Interviewer: What is the target, and where does the binder sit?

Designer: It is the transcriptional regulator MraZ from an unclassified Verrucomicrobiota bacterium. A 94-residue minibinder lies against a largely helical site, where hydrophobic and charged side chains mingle. Every structure and outcome here is computed, not measured.

Interviewer: The target sequence is: MATRSPNILHGEHRHTLDEKNRLIVPLSLRAKEARELIVVRHPNAYLSVFTPEQFDKLYQSLVEKNKEAKERRSFVFMMNHVARTVPIDTQGRMSLAQAEVEHVGPGREVVFTRGSELSLFEIWNVSRHSAATQNEHDRFRVTLETEGV

The starting binder is: MSEEQRRLAAEQVAEFRRRLEPVLRRNNAELLELEGTPDPYLLIQIRFAVRIGDAVRRMRAIAIVDDPDPDEMYDEVMDLIEAAIKEEQARQRS

Predicted structure:
Amino acid sequence: MATRSPNILHGEHRHTLDEKNRLIVPLSLRAKEARELIVVRHPNAYLSVFTPEQFDKLYQSLVEKNKEAKERRSFVFMMNHVARTVPIDTQGRMSLAQAEVEHVGPGREVVFTRGSELSLFEIWNVSRHSAATQNEHDRFRVTLETEGV
Amino acid sequence: MSEEQRRLAAEQVAEFRRRLEPVLRRNNAELLELEGTPDPYLLIQIRFAVRIGDAVRRMRAIAIVDDPDPDEMYDEVMDLIEAAIKEEQARQRS
Repeated sequence: MATRSPNILHGEHRHTLDEKNRLIVPLSLRAKEARELIVVRHPNAYLSVFTPEQFDKLYQSLVEKNKEAKERRSFVFMMNHVARTVPIDTQGRMSLAQAEVEHVGPGREVVFTRGSELSLFEIWNVSRHSAATQNEHDRFRVTLETEGV
Repeated sequence: MSEEQRRLAAEQVAEFRRRLEPVLRRNNAELLELEGTPDPYLLIQIRFAVRIGDAVRRMRAIAIVDDPDPDEMYDEVMDLIEAAIKEEQARQRS
């Protein structure tokens, strides 16, 4: 039987925060032996999740892009502020901080979806994810029509 | 990169470490790794561990040195690290 790639995610994966603000991270989204992930409060009101290796490479890439000093400092300041190392417990759960829960928004239902950049995956409030998907609908339709689908 | 730039980077990492160690020590934390990556600007990556009751929590921070007078940036990063440690410690008490 072929093994699924741990980095392939299709469709929406709905989950509910428990009363201690914990979420089960499916094995399809992480290495089985993973001990921690990096959670970043993304300005577009979702959480970006990285492996430690991906996160370290993100910073190296930032420096290499040789942006203006003010932009580099602002980016570093914000990342120190919005990023947190979150352990994965023996049951495969990660516990969100209050700031991260507030960042995702009202309600306790979230969607896990494939990352759009160097991230591993994203965590969205269900309603915001639905709205974001709807906003992209015309672009997606045009792309599919162009490819004959 | 010139030899002078390598020397400056090493001096800046050493100074950062000297300032960081007492902050970590007073907050029940231990430095795990401090890595400086120069070119074109010095990127300092900090990995440390915080004891919180019976648990150990791994944490990360970064600094970038792109100013010849980095003291204000060093102070800001130390404040952020200390605040992050205290926030994590407070979460265990809730």

The first trial mutates the binder with R60L, I62T, L80R and R91K. R60 touches target P52 and D56; I62, target Y59, V76 and N80; L80, target F77; R91, target A97. Is the variant a predicted improvement?

Designer: No, a large step backward, with no reliable pose. Losing a salt bridge and hydrophobic packing together may explain it.

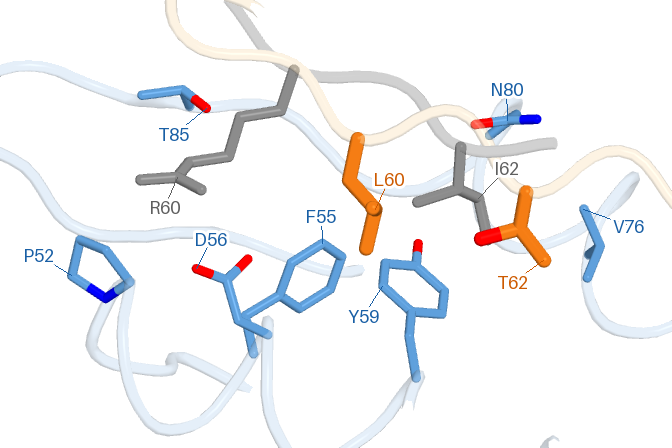
R60L and I62T are overlaid on the earlier pose near target D56, Y59 and V76, with old side chains gray, new ones orange and target residues blue. Only one of the repeated predictions is pictured each time, with dashes for its possible hydrogen bonds; some don't hold up in repeat predictions, and the text doesn't count them.

Interviewer: Next come A63Q and A84Q. A63 grazes target V76; A84 has no steady partner. Is predicted binding stronger or weaker?

Designer: Much stronger, so this becomes the incumbent, the design to build on. Q84 packs against target R84, while Q63 makes no lasting contact. The pose shifts: binder D39 hydrogen-bonds to target Y59, and binder Y41 leaves target R72 for V63 and E64. That repositioning may help, but neither mutation can be credited alone.

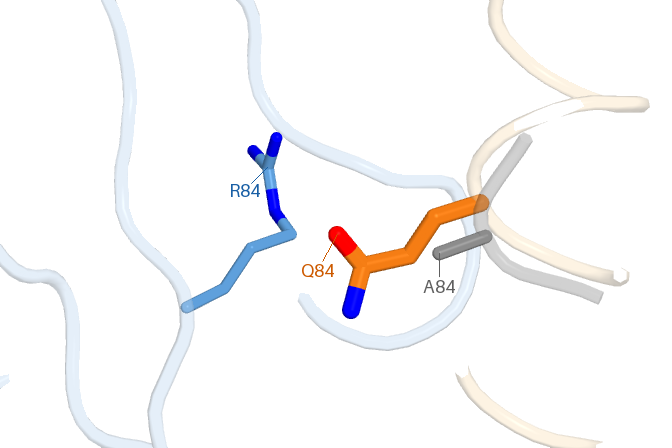
A84Q appears beside target R84, with the old binder overlaid on the new pose.

Interviewer: Consider D39R, L42F, R58S and L80E. D39 bonds to target Y59, L42 grazes target R72, R58 pairs with target E36, and L80 rests against target N80 and H81. Is modelled binding impaired?

Designer: Yes, severely. R39 pairs with target D56 and E80 hydrogen-bonds to target H81, but these apparently cannot replace the lost Y59 bond and E36 salt bridge.

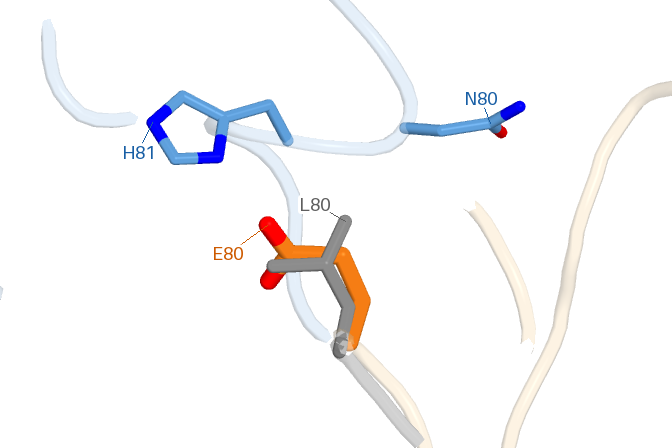
L80E is shown with target N80 and H81.

Interviewer: Take Y41R, L42P, R57Y and A61S. Y41 lies against target V63, E64 and K67, and R57 against target P87; L42 and A61 brush target R72 and N80, respectively. Is binding expected to be better or worse?

Designer: Far worse. P42 packs against target R72 and Y57 keeps target P87, but R41 disengages. Losing the aromatic ring is one plausible cause; proline may also distort the strand.

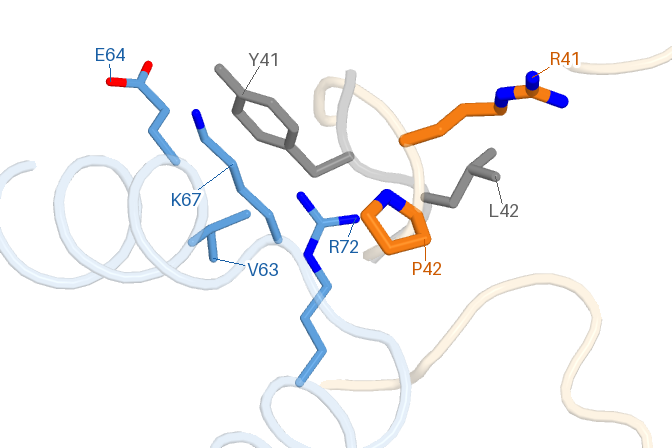
Y41R and L42P are shown with target V63, E64, K67 and R72.

Interviewer: With Q12M, Q63V, E76Y and E82Q, only E76 starts with a steady partner, target F77. Does the model bind more tightly or more loosely than the incumbent?

Designer: Much more loosely, with no dependable pose. Tyrosine might crowd target F77, though the contacts cannot settle that.

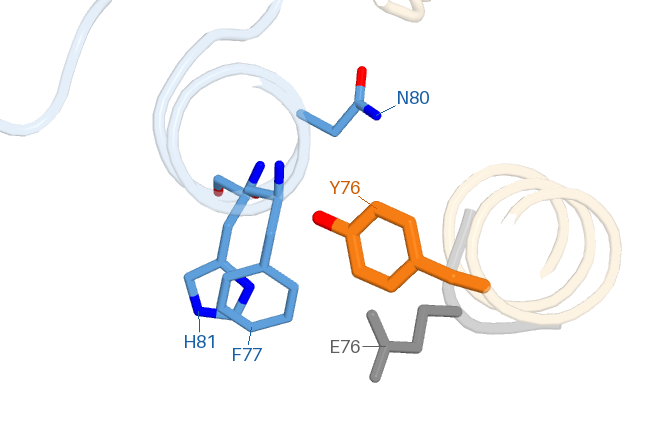
E76Y is overlaid on the earlier pose near target F77, N80 and H81.

Interviewer: Now Q84M and E87M. Q84 touches target R84; E87 touches target A97 and hydrogen-bonds to the target's Q98 backbone. Do they improve predicted binding, or are they a liability?

Designer: A major liability. M84 only brushes target N80, and M87 loses contact. This patch seems to suit polar side chains.

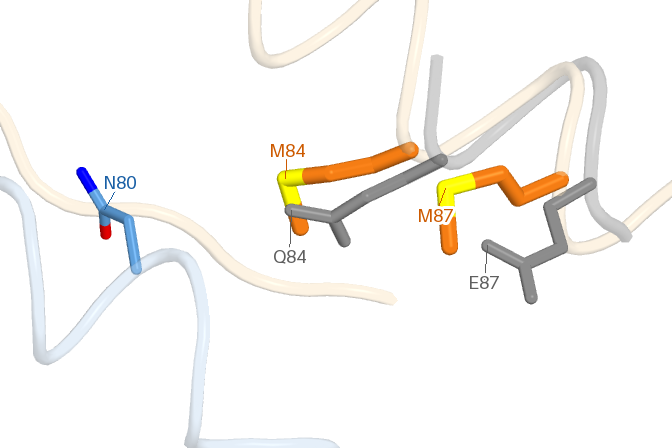
Q84M and E87M appear with target N80, the old binder overlaid on the new pose.

Interviewer: Next are Q45V, R58M, I62L and D69N. Q45 skims target F55, D56 and Y59; R58 pairs with target E36; I62 covers target Y59, V76 and M79; D69 grazes target R73. Is this a computed improvement?

Designer: No, a big step backward. L62 keeps target Y59 and the backbone bond to target N80 but loses the other packing, while M58 cannot form a salt bridge. Isoleucine's shape may matter, beyond its hydrophobicity.

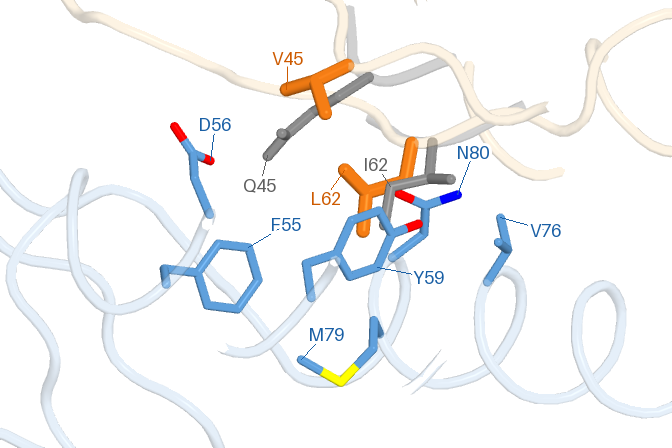
I62L and Q45V are shown with target F55, Y59, V76 and M79.

Interviewer: What about Y41H, I64R, E76M and I81V? Y41 touches target V63, E64 and K67; I64, target R73 and V76; E76, target F77; I81, nothing steadily. Stronger or weaker in the prediction?

Designer: Much weaker, and no trustworthy pose emerges. Arginine at binder position 64 would approach target R72 and R73, so repulsion may contribute.

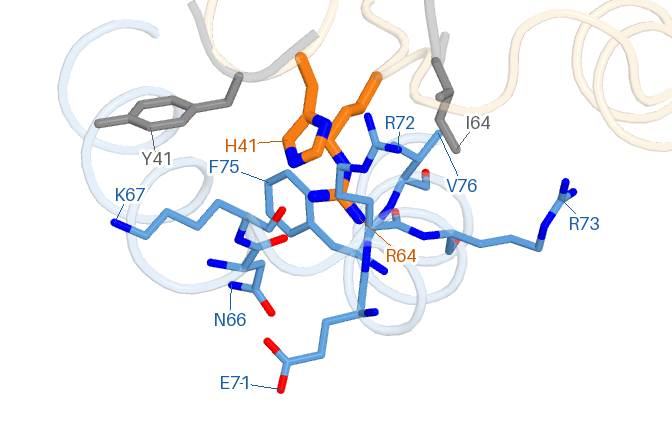
I64R and Y41H are overlaid on the earlier pose near target K67, R72, R73 and V76.

Interviewer: Then Y41L, L42F, I64Q and M73A. Y41 has those same partners, L42 grazes target R72, and I64 and M73 both touch target R73 and V76. Is predicted binding impaired?

Designer: Yes. L41 touches target V63 and R72, and Q64 hydrogen-bonds to the target's R73 backbone. Neither Q64 nor A73 covers target V76, however, which probably costs hydrophobic burial.

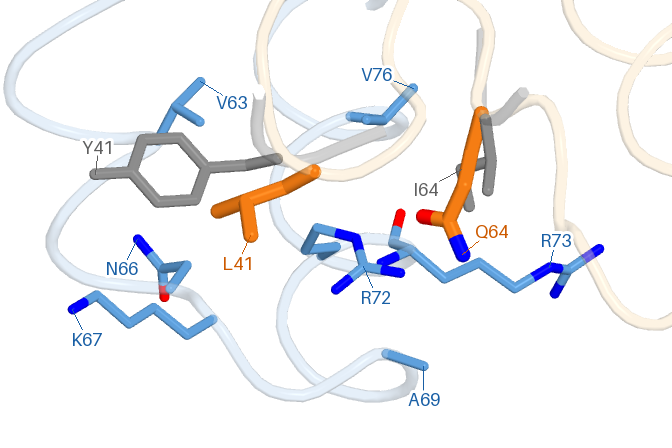
Y41L and I64Q are shown with target V63, R72, R73 and V76.

Interviewer: Consider L42D, Q45S, V77L and E87K. L42 and Q45 make their light contacts, V77 touches target N80, and E87 holds target A97 and Q98. Would modelled binding be better or worse?

Designer: Far worse. L77 keeps its partner, and K87 trades the target's Q98 backbone for target S95. Binder L43 and M73 lose their packing against target V76, which may add to the cost.

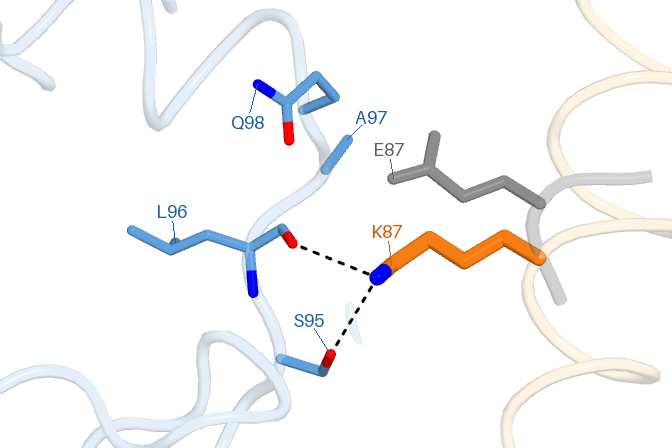
E87K is shown with target S95, L96, A97 and Q98.

Interviewer: Now R57E and D69E. R57 rests on target P87, and D69 brushes target R73. Is predicted binding tighter or looser?

Designer: Looser. Neither glutamate finds a steady partner, and packing against target I38 and V76 recedes. Binder R57 may help steady that edge of the interface.

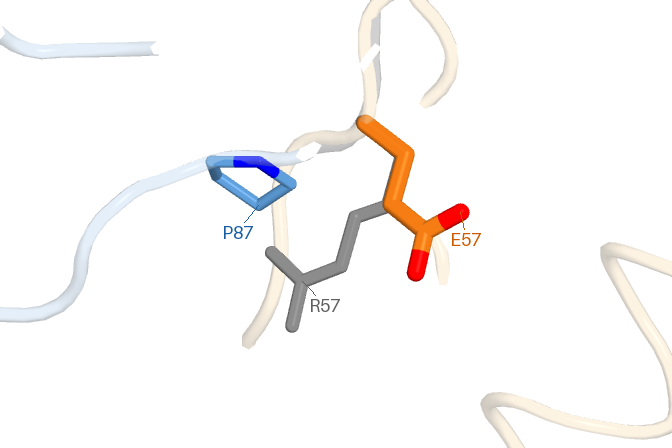
R57E is shown with target P87.

Interviewer: Take L42F and E87Q. L42 skims target R72; E87 engages target A97 and Q98. A predicted improvement or a liability?

Designer: A liability. F42 still only skims, and Q87 keeps target A97 but loses the backbone bond. A carboxylate may accept that hydrogen bond better, though E87Q is not isolated here.

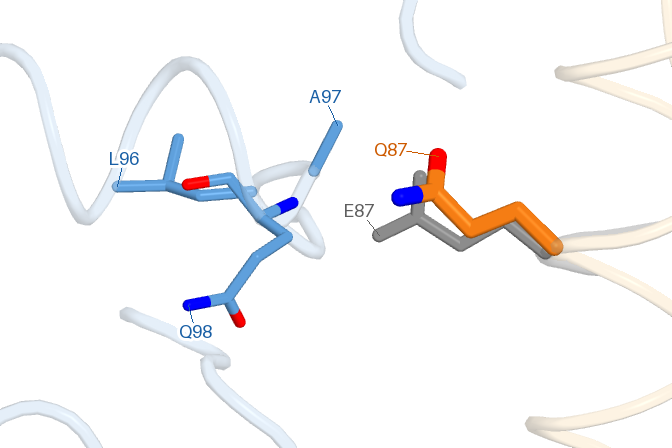
E87Q is shown with target L96, A97 and Q98.

Interviewer: Next, Q45L and I64S. Q45 brushes target F55, D56 and Y59; I64 covers target R73 and V76. Is this expected to improve on the incumbent?

Designer: No, it is a large step backward, without a convincing pose. Serine is plausibly too small and polar to cover target V76.

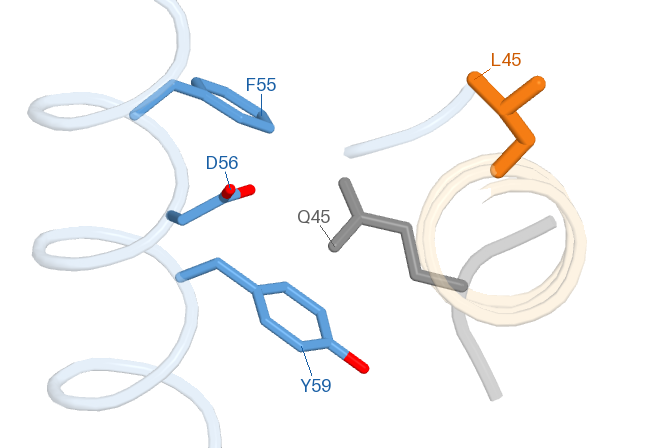
Q45L is overlaid on the earlier pose near target F55, D56 and Y59.

Interviewer: Now Q12R, M73V, E76D and V77I. Q12 has no steady partner; M73 touches target R73 and V76; E76, target F77; V77, target N80. Is computed binding stronger or weaker?

Designer: Stronger, and all four mutations enter the incumbent. V73 and D76 pack against target F77, and D76 hydrogen-bonds to target H81. Binder E72 also reaches target F77 and R73, while R12 stays unengaged and I77 only grazes target N80. Shorter side chains may let this helix seat better.

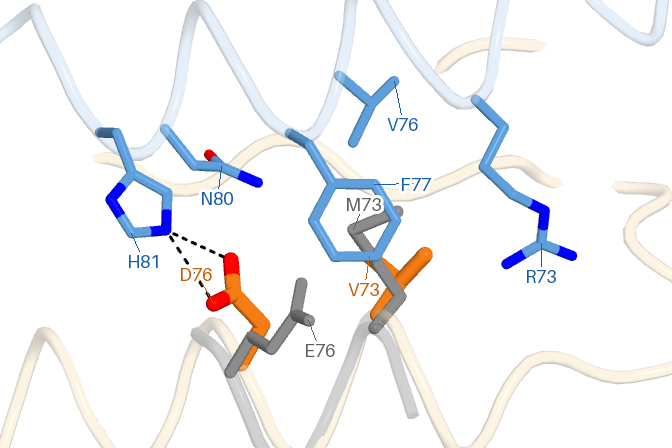
M73V and E76D are shown with target R73, V76, F77 and H81.

Interviewer: Consider Y41H, L42Q, Q45L and D67E. Y41 covers target V63, E64 and K67, with a backbone bond to target R72. L42 and Q45 keep their light contacts; D67 pairs with target R73. Is modelled binding impaired?

Designer: Yes, although those contacts largely survive, H41 hydrogen-bonds to target E64, and L45 packs against target Y59. The local contacts don't explain it; lost packing against target F77 elsewhere might.

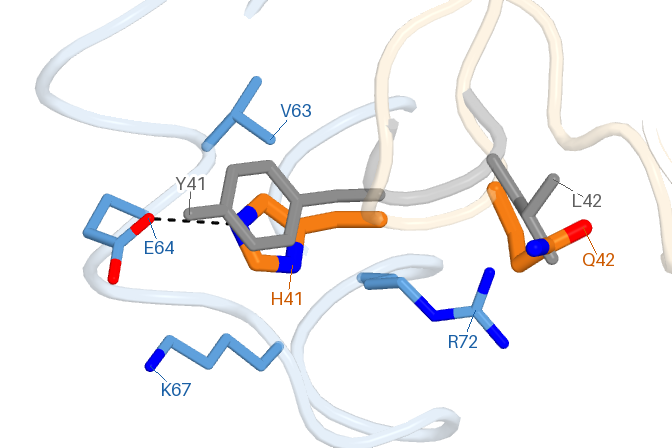
Y41H and L42Q are shown with target V63, E64, K67 and R72.

Interviewer: Take D67L and D69S. D67 pairs with target R73, which D69 brushes. Is predicted binding better or worse?

Designer: Far worse. L67 touches target R73 but cannot pair with its charge, and binder E72 loses its salt bridge there too. Removing two acids probably leaves this basic patch poorly matched.

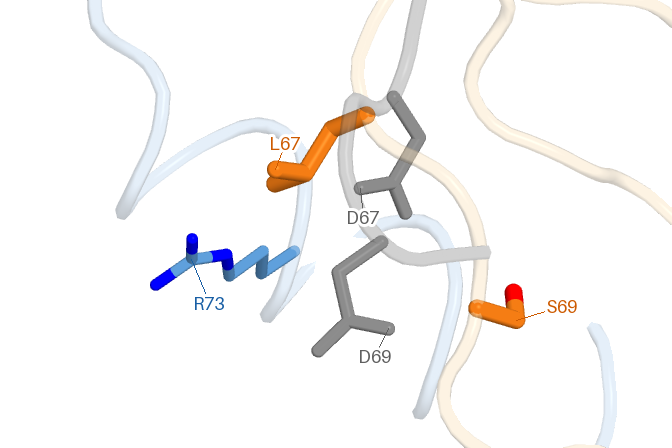
D67L and D69S are shown with target R73.

Interviewer: Which design comes out best?

Designer: The one carrying Q12R, A63Q, M73V, E76D, V77I and A84Q. It is predicted to bind far better than the start, with a confidently modelled interface.

Its sequence is: MSEEQRRLAAERVAEFRRRLEPVLRRNNAELLELEGTPDPYLLIQIRFAVRIGDAVRRMRAIQIVDDPDPDEVYDDIMDLIEAQIKEEQARQRS

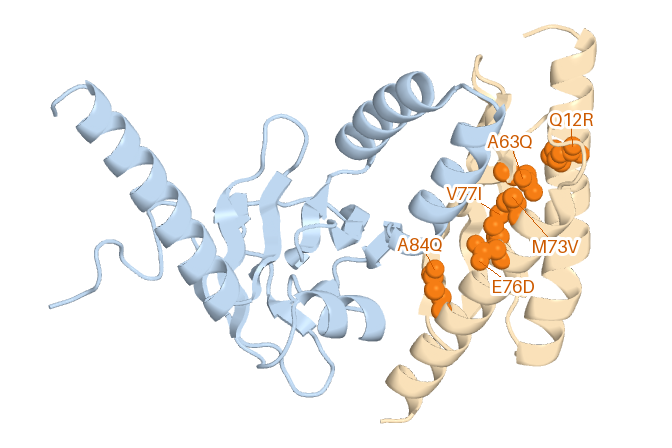
The final complex shows the target in pale blue and the binder in pale orange, with mutated side chains as orange spheres.

Interviewer: What does this target want from a binder?

Designer: Mutations come in groups here, so individual roles are inferences. The predictions favor a hydrophobic center, with binder L43, I62 and I64 around target V76, and aromatic Y41 across target V63, E64 and K67. On the binder's helix, they favor compact V73 and D76 at target F77 and H81, polar Q84 at target R84, and E87 at the target's Q98 backbone.

Around the rim, they favor complementary charges: binder R47 and R60 facing target D56, and binder D66, D67 and E72 facing target R72 and R73. They argue against making the central isoleucines polar, replacing binder Y41 or E87, or stripping acids from beside the target's arginines, even when a new contact appears in exchange.